User: A cysteine sits in a loop at the antibody-facing site of my target, the YlxR domain-containing protein from Chloroflexota. What suits the surface around it?

Target: MLRARDAKKRKLTLKRMSRKNKHIPQRTCIACRQTRDKENLIRLVCSDGGIVEVDPSAKKPGRGAYLCLQKDCWEIGLKGNRLEHALRTKLSIDNRQALIEYSNNLPGGSRI

Starting antibody Fv: VH: QVQLVQSGAEVKKPGSSVKVSCKASGGTFSNYNIHWVRQAPGQGLEWMGEIKLRFGIRDYNQRFKGRVTITADESTSTAYMELSSLRSEDTAVYYCARNELEIESMYLDIWGQGTLVTVSS VL: DIVMTQTPLSLSVTPGQPASISCRSSQSLLDDDGYYYLHWYLQKPGQSPQLLIYEVSNRASGVPDRFSGSGSGTDFTLKISRVEAEDVGVYYCMQITVGSLTFGQGTKLEIK

Backbone model:
Amino acid sequence: MLRARDAKKRKLTLKRMSRKNKHIPQRTCIACRQTRDKENLIRLVCSDGGIVEVDPSAKKPGRGAYLCLQKDCWEIGLKGNRLEHALRTKLSIDNRQALIEYSNNLPGGSRI
Amino acid sequence: QVQLVQSGAEVKKPGSSVKVSCKASGGTFSNYNIHWVRQAPGQGLEWMGEIKLRFGIRDYNQRFKGRVTITADESTSTAYMELSSLRSEDTAVYYCARNELEIESMYLDIWGQGTLVTVSS
Amino acid sequence: DIVMTQTPLSLSVTPGQPASISCRSSQSLLDDDGYYYLHWYLQKPGQSPQLLIYEVSNRASGVPDRFSGSGSGTDFTLKISRVEAEDVGVYYCMQITVGSLTFGQGTKLEIK
Repeated sequence: MLRARDAKKRKLTLKRMSRKNKHIPQRTCIACRQTRDKENLIRLVCSDGGIVEVDPSAKKPGRGAYLCLQKDCWEIGLKGNRLEHALRTKLSIDNRQALIEYSNNLPGGSRI
Repeated sequence: QVQLVQSGAEVKKPGSSVKVSCKASGGTFSNYNIHWVRQAPGQGLEWMGEIKLRFGIRDYNQRFKGRVTITADESTSTAYMELSSLRSEDTAVYYCARNELEIESMYLDIWGQGTLVTVSS
Repeated sequence: DIVMTQTPLSLSVTPGQPASISCRSSQSLLDDDGYYYLHWYLQKPGQSPQLLIYEVSNRASGVPDRFSGSGSGTDFTLKISRVEAEDVGVYYCMQITVGSLTFGQGTKLEIK
């Protein structure tokens, strides 16, 4: 929505406010493959028991995968084996269903 | 099968624009990422940009900044690439190709037949 | 911009002999998810490019096992164990990262 204009405005603002010293790591959504600030993505992690879960704090140990805060990204990310590929694990039917249920609370609005 | 069929060859003058179409059949068009790749005579492949239909995201090779516009019409399962301000160096075969969203490897598995665009005075 | 450099640019091979094509990137191709999205294509005379190898080392459907790929980091190799007449054409490596898709210059393979 606020793409090129916001990026340009933000670049100019950050140049003048660089003393804030804010460092936000960036990650890539496994569905849309866009790079965003980590705080604008939802981290999923595979626990020691092989269960994939949402990690809202982004502090749990292990390999992470990231999805946008948008339902369309979750639909694609949970379809097929994208999440399994990224986390190098298998999702049981119950695990996949739990993640789908989580995604139902996210905003819709895919565009062409 | 999945096919991508492109519009026919075009002859254009410098300074004009060209719009090449790429019609998909088979599969689920909204799950395609449609890429445009060109090849000048005797030269290699050059990526121009893409449209990710499911997400409405367009990305362009910065070397074409401001000259390339990629669009799509879901009702006809057709993607388009428009190149403006044509120069003789834009003479090339223009390909469309797809990456399908359920294929996590992001490779271009289906290519159109190519469209020759000749730019000459 | 990630620059992909292939060597050699031209290769003339006696049928039945091996061939090796090198592809080097200007920076590491390791994605955030730990995979290399480095692919090889063959463009036979008068044809569109066709997928040969994906993710460094996986053969696409229908590709003979005399083709193999390897590599990591910035250095990748395509090998043909025994070149056949049908293998003539131009070979391209391709990388895909966020907002960037780059081909190597191509390696033309001919039969001696």

Expert: That cysteine, target C32, forms a small nonpolar patch with A31, C73 and I76, bordered by acidic D72 and E75 and basic R33, K79 and R82. All structures and binding effects here are computed, not measured, and may be mistaken. Binder residues are marked heavy or light, the rest are the target's, and numbering runs sequentially along each chain. Each round is compared with the template, the best design so far.

User: What do heavy R54Y in CDR-H2 and heavy E102Q in CDR-H3 do?

Expert: Predicted affinity falls sharply, so the start remains the template. Heavy R54 forms salt bridges with D72 and E75 and rests on I76, while heavy E102 pairs with K79. The variant cannot be placed reliably. Losing complementary charges is a likely cause, but this round cannot divide the blame.

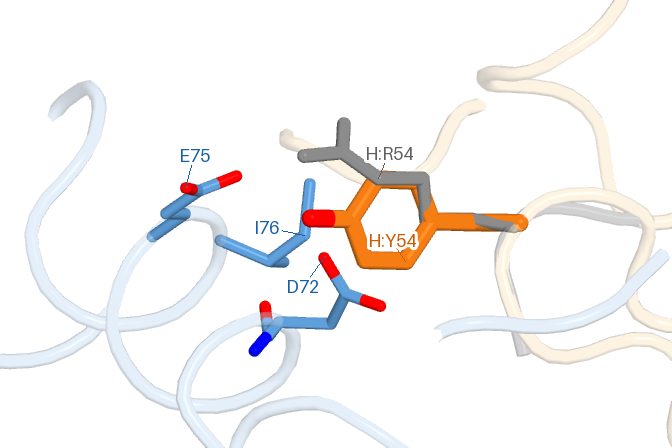
Heavy R54Y is overlaid on the template's pose near D72, E75 and I76, with the old side chain gray, the new one orange and target residues blue. The close-ups each come from a single predicted structure, whose polar contacts are dashed; some don't hold up in repeat predictions, and the text doesn't count them.

User: How about light D31E, in CDR-L1?

Expert: Predicted affinity holds about level, and the template stays. The aspartate forms a salt bridge with R33, which the longer glutamate only grazes. Neighbouring light D32 gains a hydrogen bond to the T28 backbone, perhaps offsetting the loss.

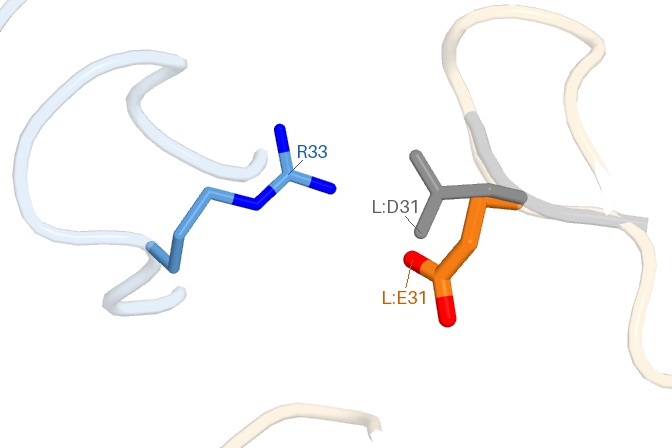
Light D31E is shown beside R33.

User: And heavy M106Q, in CDR-H3?

Expert: It brings a large fall in predicted affinity and is dropped. Methionine lies against R33, while the glutamine variant has no dependable pose. A polar amide may cover the arginine's side chain less well than methionine does.

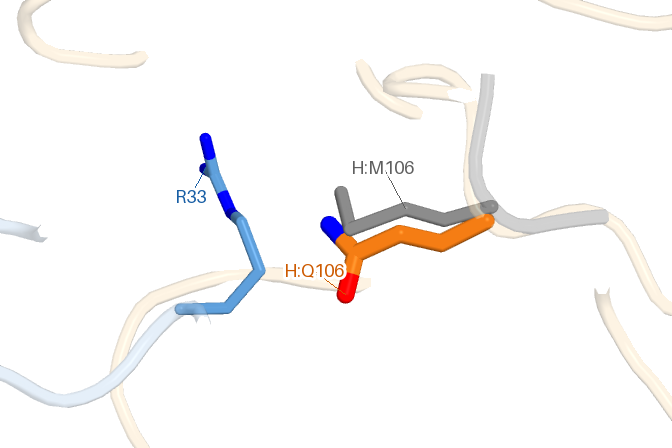
Heavy M106Q is laid onto the template's pose next to R33.

User: What about heavy K52I with heavy F55R, both in CDR-H2?

Expert: Predicted affinity falls steeply, and neither is kept. Heavy K52 donates a hydrogen bond to the C32 backbone, and heavy F55 covers A31, C32, D72, C73 and I76. The new contacts are uncertain, but isoleucine's side chain cannot make that bond, and arginine would bring charge to a mostly nonpolar patch. Either could be responsible.

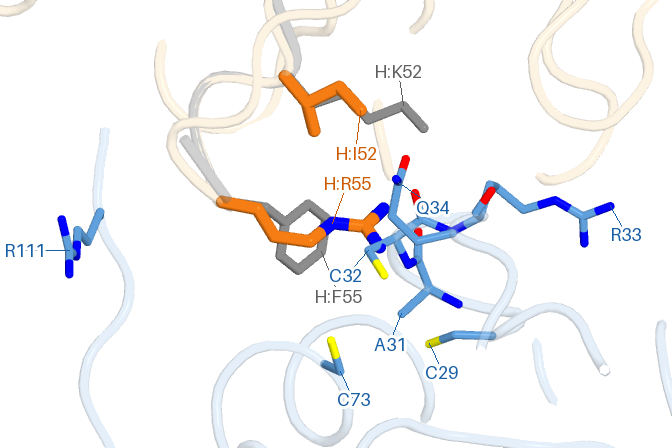
Heavy F55R and K52I are superimposed on the template's pose around A31, C32, Q34 and C73.

User: Suppose heavy E102D is combined with light Y35R, in CDR-L1?

Expert: Predicted affinity rises greatly, and both changes enter the template. The shorter heavy D102 keeps the salt bridge to K79 but no longer lies along it. Light Y35 leans on H85 and R88 and hydrogen-bonds to the H85 backbone; light R35 concentrates on H85, touching it and hydrogen-bonding to it. These modest differences do not readily explain so large a gain.

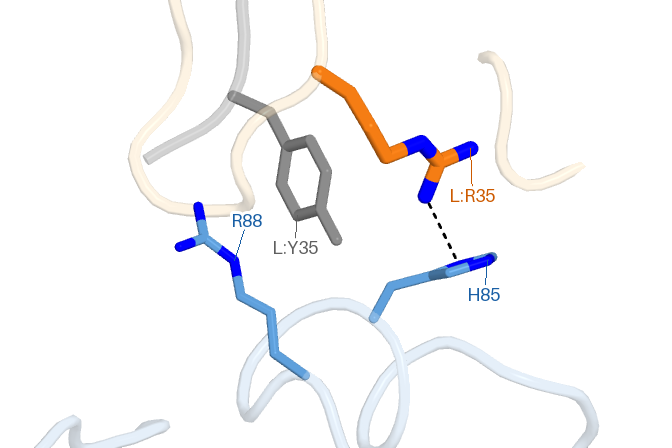
Light Y35R appears with H85 and R88.

User: What happens with heavy E104R, in CDR-H3?

Expert: Predicted affinity falls far below the template's, so the glutamate stays. It nestles against N81 and R82 and hydrogen-bonds to their backbones. No trustworthy pose emerges with arginine, whose side chain cannot accept such bonds and is probably repelled by R82.

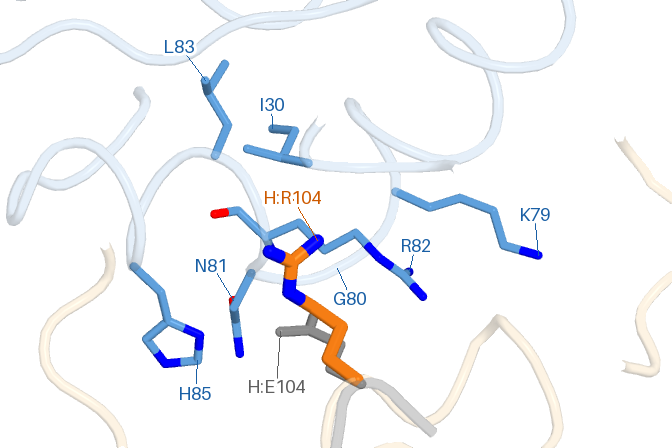
Heavy E104R is set on the template's pose near G80, N81, R82 and H85.

User: And heavy F55L together with light D32E, in CDR-L1?

Expert: The pair is set aside after a steep fall in predicted affinity. Leucine reaches C32 and I76 but gives up the ring's contacts with A31, D72 and C73. Heavy K52 also loses its bond to C32, and heavy R54 leaves I76. Light E32 preserves the backbone hydrogen bond to R63, and light D33 gains a salt bridge with R33. Poorer coverage of the patch seems the likelier cause, though the changes are not separated.

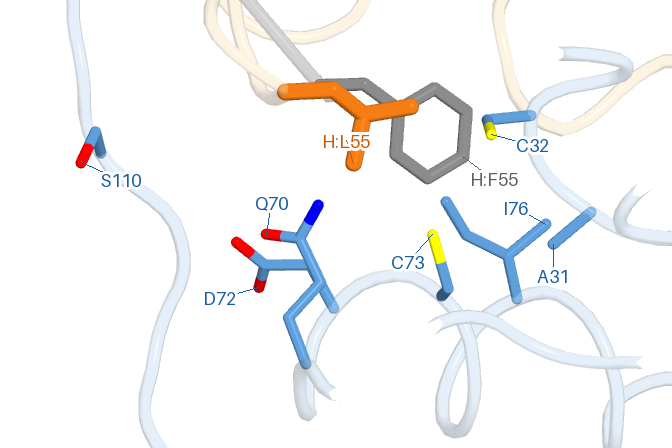
Heavy F55L is drawn among A31, C32, D72, C73 and I76.

User: How do heavy G56V in CDR-H2 and heavy L101Y in CDR-H3 fare?

Expert: Predicted affinity falls a long way, leaving the template unchanged. Valine settles against I112, which glycine only brushes, and tyrosine retains leucine's contact with I76 and backbone hydrogen bond to R82. However, the binder shifts, and C32 loses both its bond from heavy K52 and its contact with heavy I57. The added bulk may push CDR-H2 out of position.

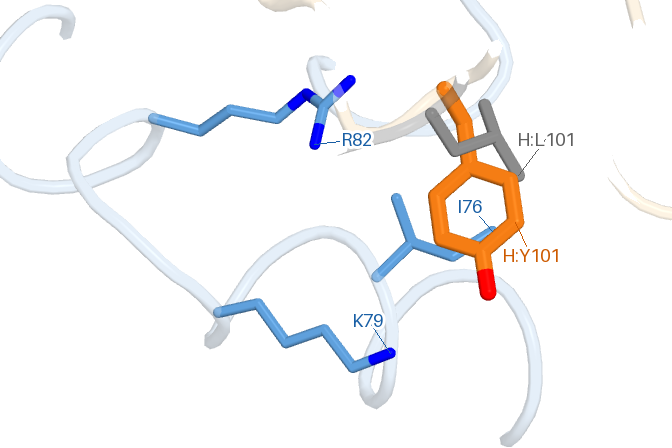
Heavy L101Y is shown with I76, K79 and R82.

User: What does heavy R54T do alone?

Expert: Predicted affinity falls heavily, so arginine is retained. Threonine only skims D72 and R111, without the salt bridges to D72 and E75 or the contact with I76. This acidic edge appears to need a long, positive side chain, which also fits the first round.

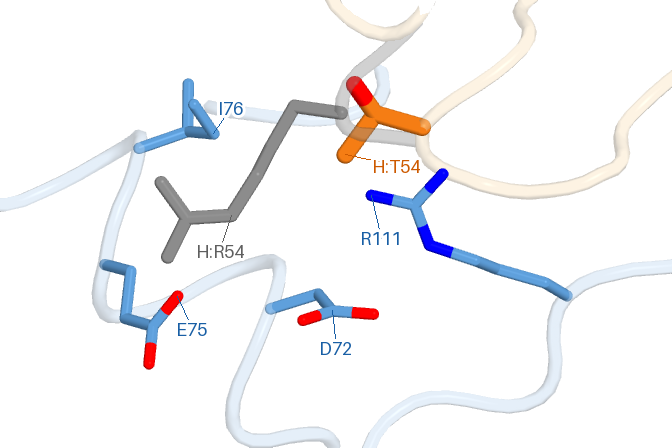
Heavy R54T appears beside D72, E75, I76 and R111.

User: What about heavy M106Y with light V98L, in CDR-L3?

Expert: Predicted affinity rises, and this becomes the template. Tyrosine lies against R33 as methionine does, but also contacts R82 and hydrogen-bonds to it and to the backbones of I30 and A31. Heavy K52 gains a hydrogen bond to Q34, and heavy E104 a salt bridge with R82. Light L98 hardly reaches T28 or T35, whereas valine rests on T28. The contacts point toward tyrosine's broad ring and hydroxyl, although the round does not isolate it.

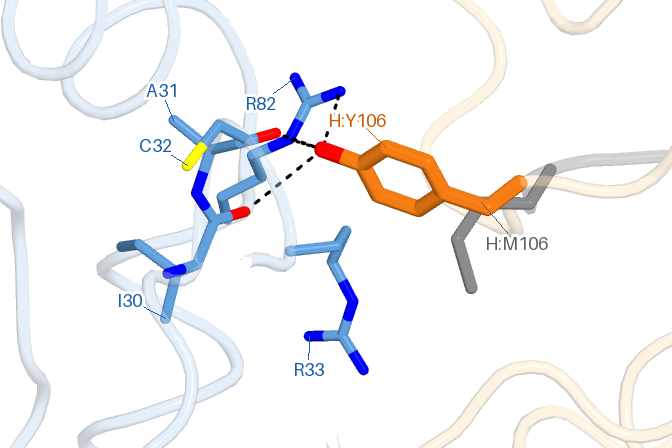
Heavy M106Y is drawn with I30, A31, R33 and R82.

User: And heavy K52I with light L98T?

Expert: There is a sharp fall in predicted affinity, and neither change carries forward. The variant's placement is unresolved. In the template, heavy K52 bonds to Q34 and the C32 backbone, while light L98 makes little contact. Both rounds containing heavy K52I fare badly, which casts suspicion on it, but each includes another change.

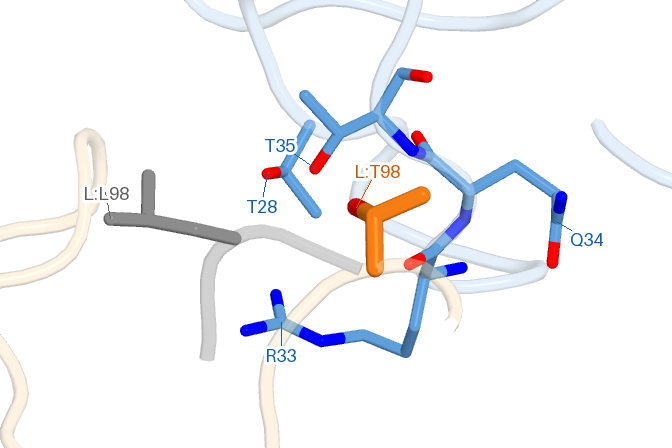
Light L98T is overlaid on the template's pose near T28, R33, Q34 and T35.

User: What comes of light L98P?

Expert: A rise in predicted affinity brings it into the template. Proline sits against T28 and R33, replacing leucine's glancing contacts, and light I96 gains a backbone hydrogen bond to R33. The heavy K52 bond to Q34 and a light D33 contact with A86 are lost. The compact, rigid ring may hold CDR-L3 in a shape that fits R33.

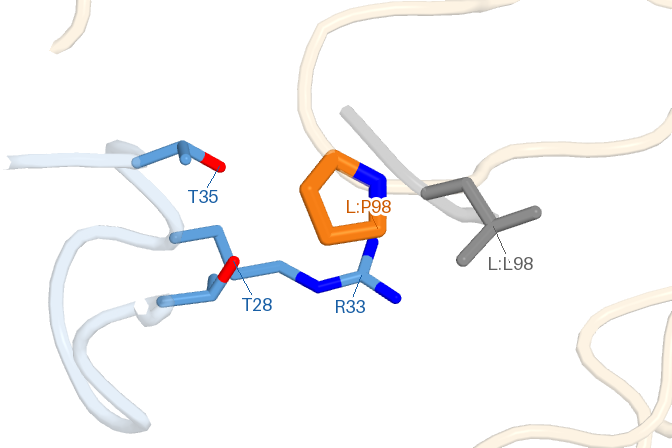
Light L98P is shown by T28, R33 and T35, with the previous binder laid onto the new pose.

User: How about heavy F55E?

Expert: Predicted affinity falls drastically, and phenylalanine stays. The variant has no reliable pose, but it would trade the ring covering C32 and I76 for a negative charge beside D72, probably an unfavorable place to bury one.

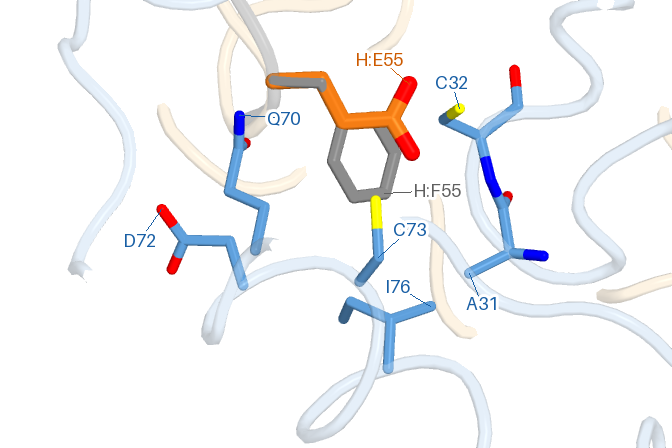
Heavy F55E is placed on the template's pose among A31, C32, D72, C73 and I76.

User: And heavy D102E, restoring the starting residue?

Expert: Predicted affinity is essentially unchanged, so the template keeps aspartate. Glutamate makes no lasting contact here, suggesting that aspartate's salt bridge with K79 adds little. It also hints that light Y35R drives the earlier paired gain, although the surrounding design now differs.

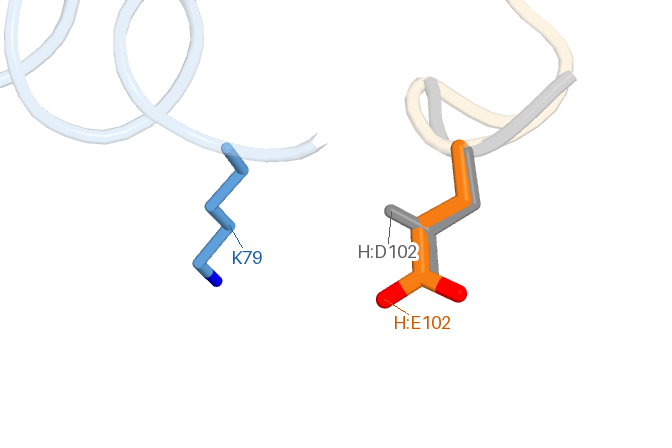
Heavy D102E appears next to K79.

User: What does heavy F55N give?

Expert: A large fall in predicted affinity, so it is discarded. Its contacts cannot be modelled with confidence. Asparagine is neutral, so charge alone cannot explain the losses at this position. Together with the arginine, leucine and glutamate variants, it suggests that the patch from A31 and C32 across to I76 needs a broad nonpolar face.

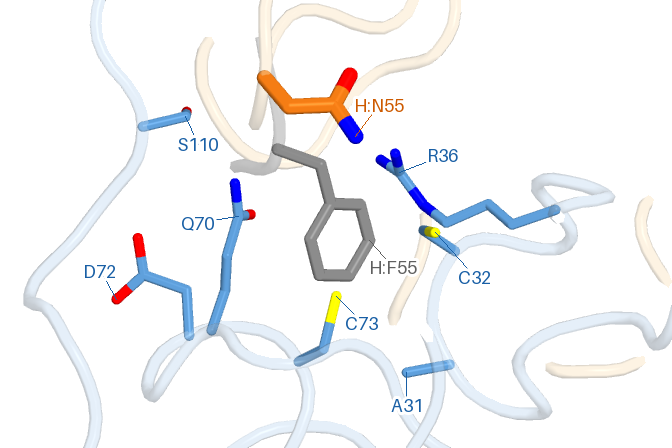
Heavy F55N is superimposed on the template's pose near A31, C32, D72 and C73.

User: And heavy S30E in CDR-H1 with heavy R58E in CDR-H2?

Expert: Predicted affinity scarcely moves, and the template stands. Heavy position 30 has no stable contact with either residue, and heavy R58 gives up only a faint touch on I112. Both seem peripheral enough to tolerate these charges.

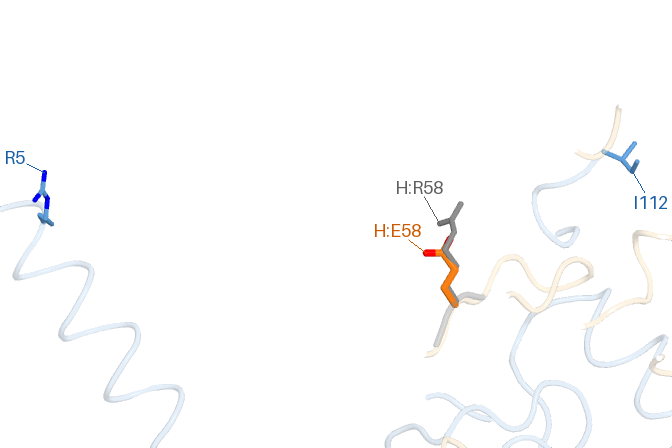
Heavy R58E is drawn with R5 and I112.

User: Which design comes out best overall?

Expert: The one carrying heavy E102D and M106Y with light Y35R and V98P. Its predicted affinity is far above the start's, and its interface is modelled with confidence.

Its sequence: VH: QVQLVQSGAEVKKPGSSVKVSCKASGGTFSNYNIHWVRQAPGQGLEWMGEIKLRFGIRDYNQRFKGRVTITADESTSTAYMELSSLRSEDTAVYYCARNELDIESYYLDIWGQGTLVTVSS VL: DIVMTQTPLSLSVTPGQPASISCRSSQSLLDDDGRYYLHWYLQKPGQSPQLLIYEVSNRASGVPDRFSGSGSGTDFTLKISRVEAEDVGVYYCMQITPGSLTFGQGTKLEIK

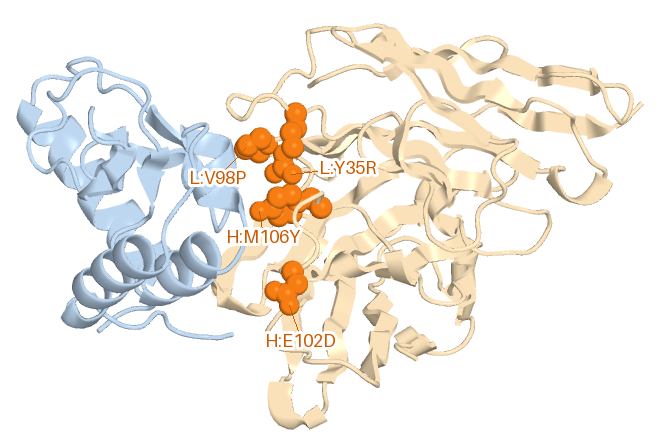
The whole final complex shows the target in pale blue and the binder in pale orange, with side chains that differ from the start as orange spheres.

User: So what does this target want from a binder?

Expert: The predictions favor an aromatic ring at heavy F55 over the C32 patch, flanked by matching charges: long, positive heavy R54 for D72 and E75, and acidic heavy E104 for R82 and the nearby backbone. Compact light P98 suits T28 and R33. With less certainty, since they come from paired changes, the predictions also favor heavy Y106 spanning R33 and R82, light R35 against H85, and heavy K52 as a hydrogen-bond donor to the C32 backbone.

They argue against small or charged replacements for heavy F55, removing the charge of heavy R54, reversing that of heavy E104, glutamine at heavy 106, and enlarging heavy G56 and L101 together. Either acid appears acceptable at light 31 and heavy 102, and heavy 30 and 58 seem to leave room for variation.